# Mutations in a minibinder against AP-2 complex subunit sigma

The starting design is an 84-residue helical minibinder that rests its first two helices against AP-2 complex subunit sigma.

Target sequence: MIRFILLQNRQGKTRLSKWYVYYDDAEKVKLQNEVHRLIVCRDTKHTNFLEFRNYKIIYKRYAGLFFALCVDVSDNELTMLELIHLYVEVLDKYFGNVCELDIVFNFNKAYSIIDEMIVGGEIIETSKQVIINAVKNIELLD

Starting design: PSAAEVQEQKQILKEVLADQYLEMKEEGLKVSPSIARKMARAIKKEVDSMSEEELQAKLAKFMGKGGRQAIRAYLLGLLAKVKQ

Predicted starting complex, target first:
Amino acid sequence: MIRFILLQNRQGKTRLSKWYVYYDDAEKVKLQNEVHRLIVCRDTKHTNFLEFRNYKIIYKRYAGLFFALCVDVSDNELTMLELIHLYVEVLDKYFGNVCELDIVFNFNKAYSIIDEMIVGGEIIETSKQVIINAVKNIELLD
Amino acid sequence: PSAAEVQEQKQILKEVLADQYLEMKEEGLKVSPSIARKMARAIKKEVDSMSEEELQAKLAKFMGKGGRQAIRAYLLGLLAKVKQ
């Protein structure tokens, strides 16, 4: 299962966070800082995954942000990288050439897209068009 | 400056604007989702299209003395413009 999701800029500011396991606020801060330190200085020669406590971090840089997933060691790294890529594709289609500003100014939509893809740390939807339709349909009812 | 350095400077400008926007929201600024989207797209369009001279002037203004207030004035002016 996915334990948590972080979108962080290069300076370590968390722009989006989803927590599927309970952590208190102090531990969330520690986790955010620790993940940032582990991924920000890695060069392009390193793999996009690393050991993290008793888990794995799967990460990729897109649109000036680091997209990081903390997952069980038994989870498939390639599947998780494809999940990150799917999320970015949905963001790009929804916003048009997505950037950090879009995430910060419209964080509710960024969270809504995540919630269409992942429930309780499990992937529930992988169709880009279904995700976009769901998010846009909610917008039309508002 | 190289193309990569120019892109990094544009990213820094977007980051300082985003940070100040969040701080203003924590202080009670109310912005609807549709207005927030228009603001973000307007900032992106403006910053991405900046000349090197304009970019350096904005960075000097927003990151120098009084920069916090200059950013706030910019964001409030943009908010008013987008609401028209």

On binder helix 1, K14, A18, Y21 and L22 cover a hydrophobic patch formed by target L101, V104 and F105. Binder D19 pairs with target K13 and R15, binder Q11 hydrogen-bonds to target E100, and binder E15 lies near that same acid. On helix 2, binder A36, M39, A40 and I43 gather around target F105, while P33, R37, R41 and K44 reach the target stretch from Y94 to N106.

All structures and binding effects here are computed, with nothing measured. Each trial mutates the baseline, the best binder so far, and is carried forward only if it improves on it.

## Trial 1: E15->D and A36->Q

The prediction places this pair below the baseline. D15 gains a hydrogen bond to target N9 and a salt bridge to target R15, but stays near the like charge of target E100. Q36 trades packing against target F105 for a bond to its backbone. The lost packing may outweigh the polar gains, though the two mutations cannot be separated.

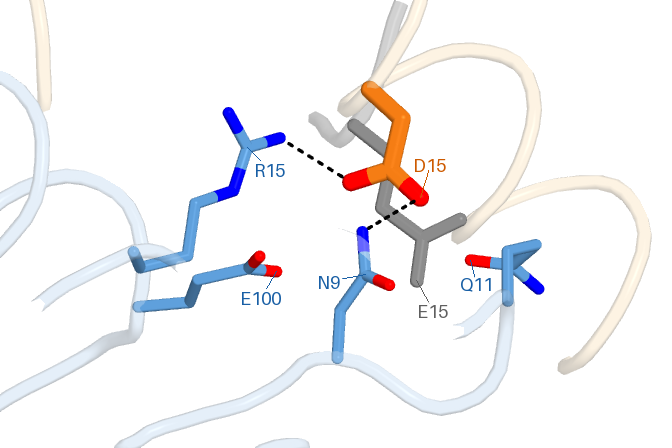
E15->D beside target N9, Q11, R15 and E100, with the old side chain gray, the new one orange and target residues blue. In every panel, a dashed line is a polar contact in that particular model; the description keeps to bonds found in a majority of the models.

## Trial 2: V6->I and D48->N

Carrying both mutations, the binder is expected to attach more firmly, and it becomes the baseline. Neither position holds a steady target contact before or after. However, binder K44 takes over from R41 in bonding to target D102 and the G96 backbone, so the benefit may be indirect.

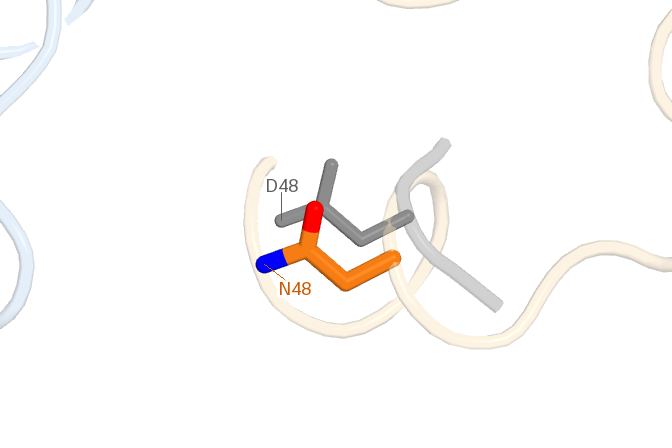
D48->N, with no target residue near enough to draw.

## Trial 3: E15->W and L22->A

With these mutations, the modelled binder holds the target far less tightly. W15 gives up a salt bridge to target R10 for contact with target Q11. A22 hardly reaches target V104, which leucine covered. Either the added bulk or the lost hydrophobic cover could be responsible.

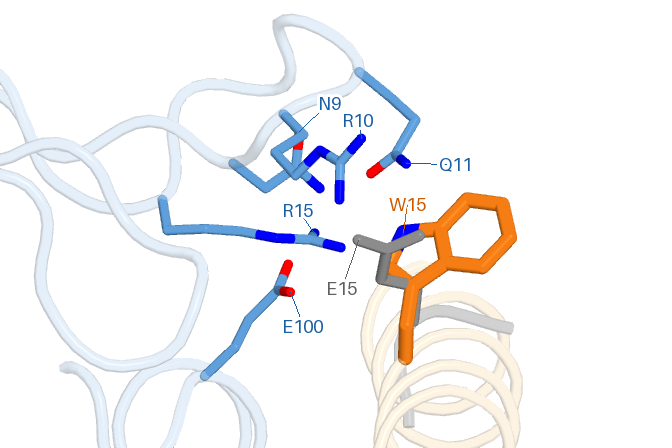
E15->W beside target R10, Q11, R15 and E100.

## Trial 4: K44->R

Our model suggests that K44->R greatly hinders recognition. Arginine keeps the bonds to the target G96 and N97 backbone, the contact with C99 and the salt bridge to D102, losing only the packing against D102. So small a difference does not readily explain so large a drop.

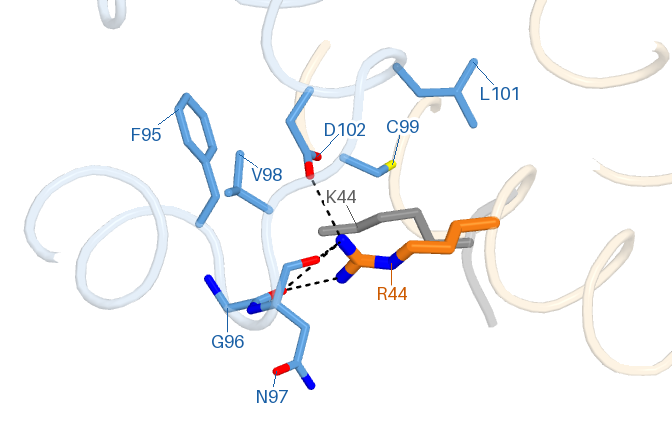
K44->R beside target G96, N97, C99 and D102.

## Trial 5: D19->L

Under D19->L, predicted affinity falls sharply. Aspartate lies against target K13 and forms a salt bridge with target R15, whereas leucine only grazes R15. This basic spot probably needs an acidic partner.

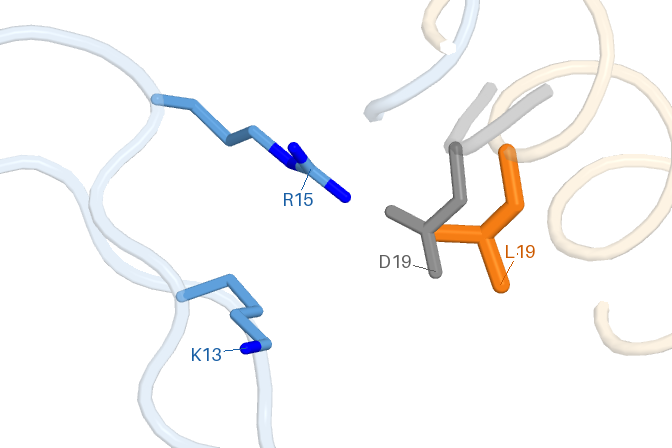
D19->L beside target K13 and R15.

## Trial 6: Q11->L and K44->Q

Computation ranks this pair below the baseline. L11 cannot make the hydrogen bond to target E100. Q44 still touches target C99 but loses the backbone bonds and the D102 salt bridge. The missing positive charge is a plausible cause, though it is not isolated here.

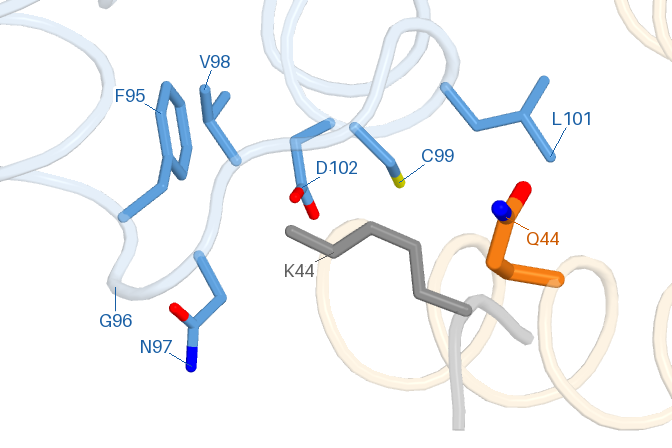
K44->Q beside target G96, N97, C99 and D102.

## Trial 7: Y21->I

Carrying Y21->I, the binder is predicted to attach less firmly. Isoleucine keeps contact with target F105 and adds V104, but binder A18 and L22 both lose their hold on V104. The branched side chain may unsettle its neighbours' packing.

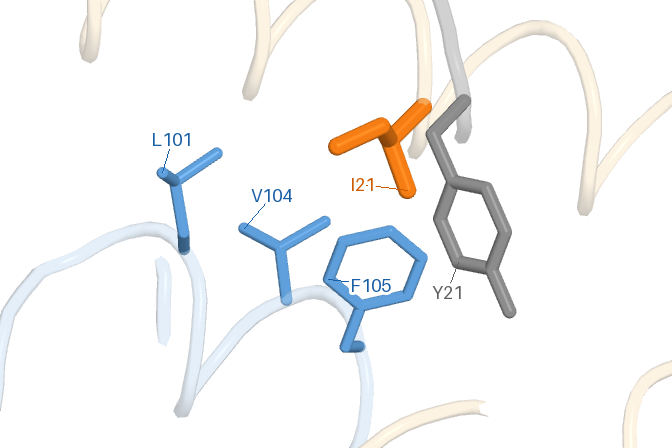
Y21->I beside target L101, V104 and F105.

## Trial 8: D19->S and P33->K

With this pair, the binder appears in the model to bind far less tightly. In the baseline, D19 pairs with target R15 and P33 makes a backbone hydrogen bond to target N106. The variant cannot be placed reliably, so its contacts are unknown, but the result fits a need for the acid at 19.

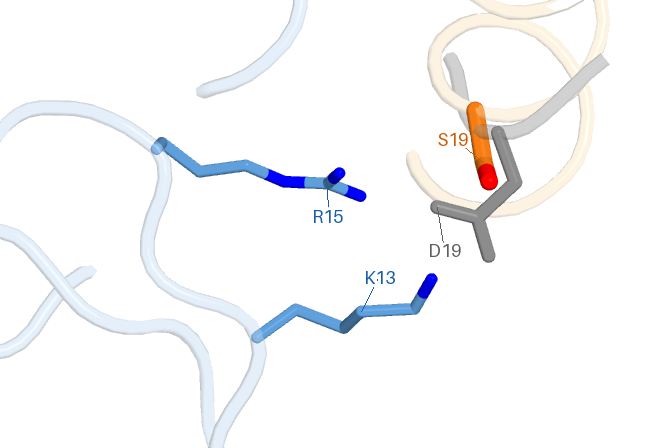
D19->S laid onto the earlier design's pose, beside target K13 and R15.

## Trial 9: E8->F and A36->R

Our model suggests that these mutations hinder recognition. F8 replaces a salt bridge to target R10 with simple packing. R36 stays against target F105 and bonds to its backbone, while binder P33 loses its bond to target N106. Either mutation could account for the decline.

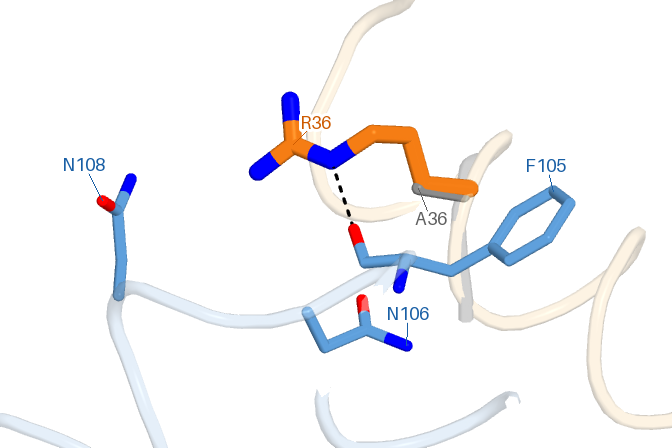
A36->R beside target F105, N106 and N108.

## Trial 10: K44->W

Under K44->W, computed affinity drops steeply. No dependable bound arrangement emerges. Tryptophan is bulky and uncharged, so it presumably cannot replace lysine between the target G96 and N97 backbone and D102.

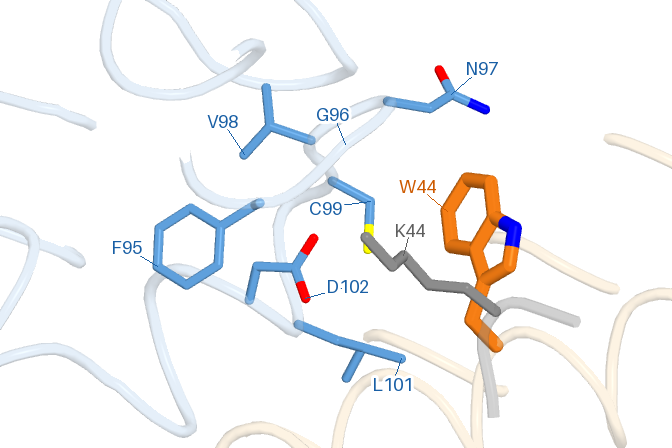
K44->W beside target G96, N97, C99 and D102.

## Trial 11: K25->M

The prediction puts K25->M about level with the baseline, which stays. Methionine settles against target F107, which lysine only brushes, but the added contact brings no evident benefit.

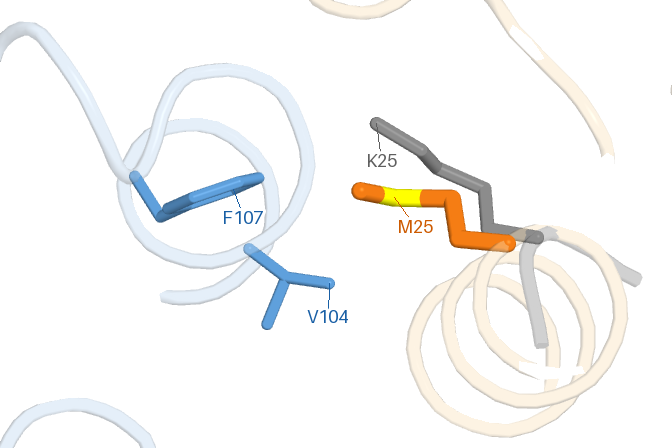
K25->M beside target V104 and F107.

## Trial 12: L17->I

Carrying L17->I, the binder is expected to attach about as firmly. Both side chains only skim target L101, which probably explains the tolerance.

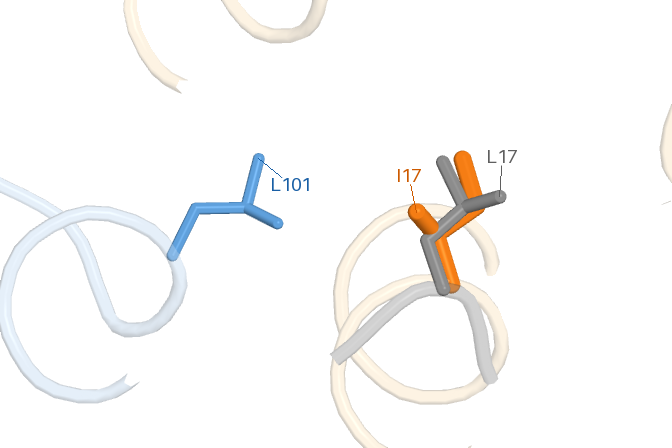
L17->I beside target L101.

## Trial 13: K14->L and E26->L

With these mutations, modelled binding is about as tight. L14 only lightly touches target C99 and L101, where lysine rested against L101, and position 26 has no lasting contact either way. The charge at 14 seems dispensable.

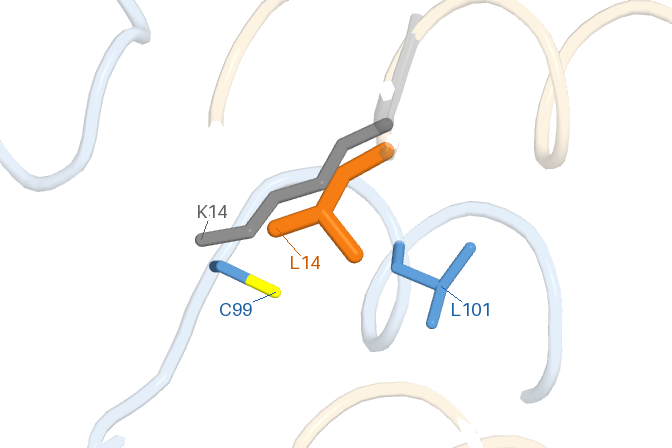
K14->L beside target C99 and L101.

## Trial 14: E15->S

Our model suggests that E15->S enhances recognition, and it joins the baseline. Glutamate forms a salt bridge with target R10 but sits near the negative target E100. Serine instead hydrogen-bonds to E100, as binder Q11 lets go of it, and adds a backbone hydrogen bond to target R15.

Replacing repulsion with a hydrogen bond is the likely gain. Aspartate kept the repulsion and tryptophan made no such bond to E100, although both came with a second mutation.

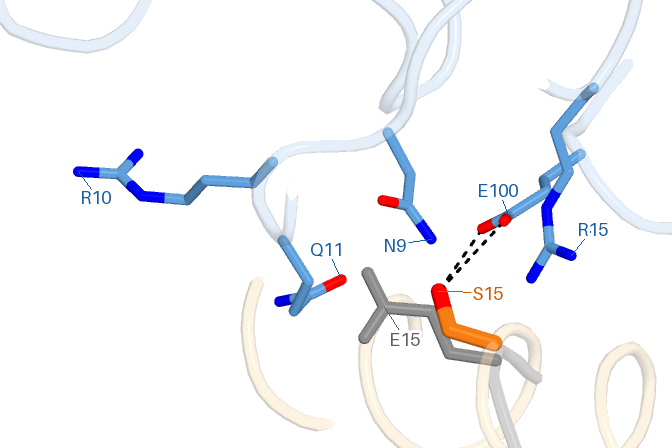
E15->S beside target R10, R15 and E100.

## Trial 15: Q11->E

Under Q11->E, predicted affinity holds roughly steady. Binder E11 still lies against target G64 and adds a salt bridge to target R61. The cost of taking the charges out of water may offset their attraction.

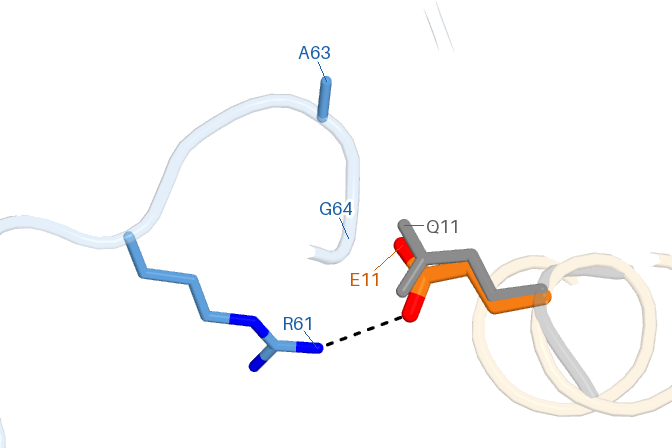
Q11->E beside target R61, A63 and G64.

## Trial 16: Y21->R

Computation places Y21->R far below the baseline. Arginine still lies against target F105, while binder R37 loses its packing against target N106. The contacts alone hardly explain the size of the loss, but a flexible, charged chain may cover F105 less well than an aromatic ring.

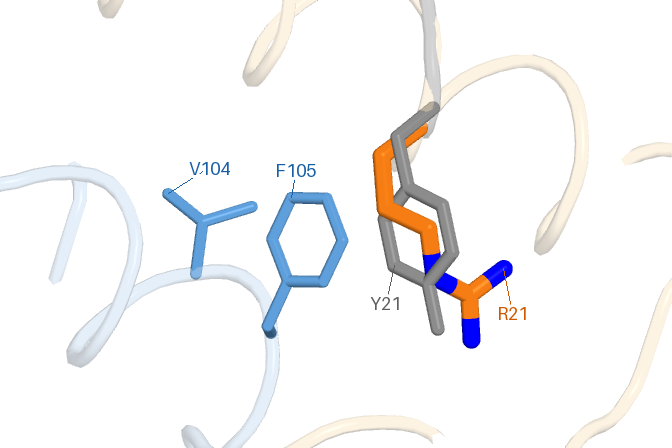
Y21->R beside target V104 and F105.

## Trial 17: Q11->E and K14->R

Carrying this pair, the binder is predicted to attach with about equal firmness. E11 again pairs with target R61, and R14 touches target C99 as well as L101. The extra contacts yield no clear gain.

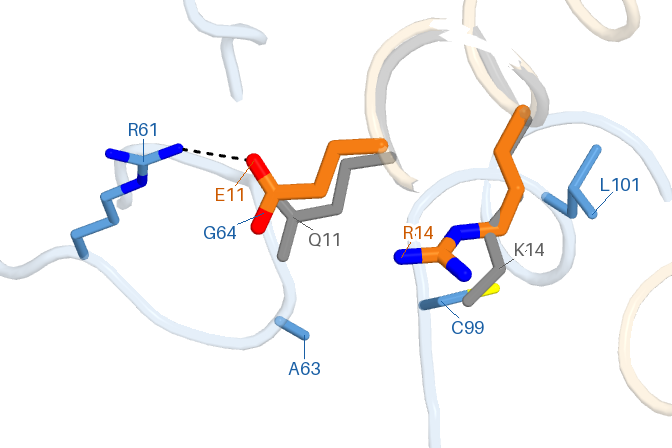
Q11->E and K14->R beside target R61, G64, C99 and L101.

## Trial 18: Q11->E and E54->Q

With these mutations, the modelled binder holds on about as tightly. The salt bridge from E11 to target R61 recurs, and position 54, on helix 3, has no steady contact before or after. The result matches Q11->E alone.

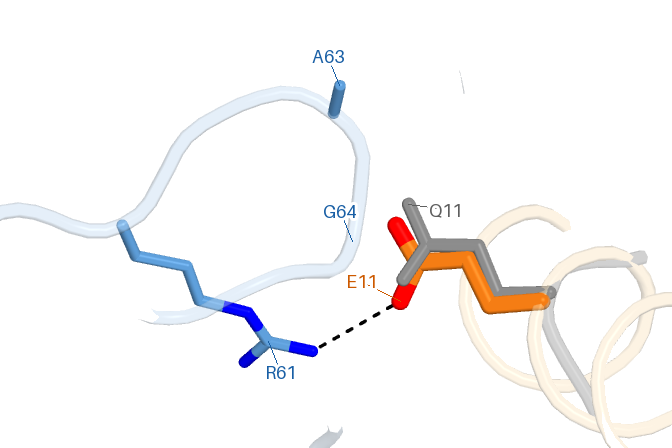
Q11->E beside target R61, A63 and G64.

## Trial 19: A18->M and N48->E

Our model suggests that this pair strongly hinders recognition. M18 reaches target R15, E100 and L101 in addition to V104, while E48 loses a faint touch on target N97. Binder S15 loses its backbone bond to target R15, and binder R37 its side-chain contacts with target Y94. Methionine may wedge the surfaces apart, though the acid at 48 could also contribute.

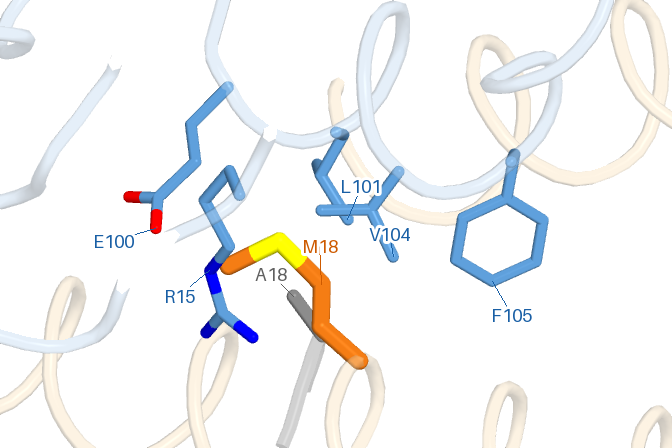
A18->M beside target R15, E100, L101, V104 and F105.

## The design with V6->I, E15->S and D48->N

The best design is the one from trial 14, predicted to bind far better than the start.

Final sequence: PSAAEIQEQKQILKSVLADQYLEMKEEGLKVSPSIARKMARAIKKEVNSMSEEELQAKLAKFMGKGGRQAIRAYLLGLLAKVKQ

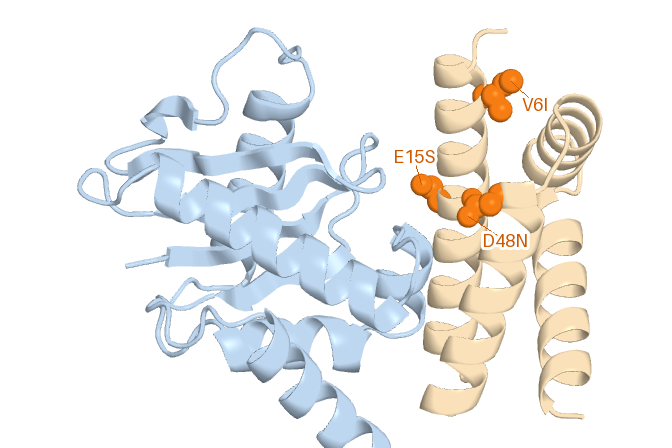
The whole final complex, with the target pale blue, the binder pale orange and side chains that differ from the start as orange spheres.

## What this target wants from a binder

The predictions favor close hydrophobic cover over target L101, V104 and F105. Binder A18, Y21 and L22 supply it from helix 1, and A36, M39, A40 and I43 from helix 2. Tyrosine at 21 outperforms both isoleucine and arginine. Alanine at 18 and 36 and leucine at 22 also seem preferable, although that evidence comes from paired mutations. Binder M39, A40 and I43 are untested, as is R37, which bonds to target Y94, N106 and E139.

Around that patch, the predictions favor aspartate at 19 for target K13 and R15, a small neutral hydrogen-bonding residue such as serine at 15 beside target E100, and lysine at 44 for target D102 and the nearby loop backbone. They argue against removing the acid at 19, adding bulk at 18 or 36, and replacing K44, even with arginine. Binder positions 11, 14, 17 and 25 tolerate the mutations that tie with the baseline, but extra contacts there do not by themselves improve predicted binding.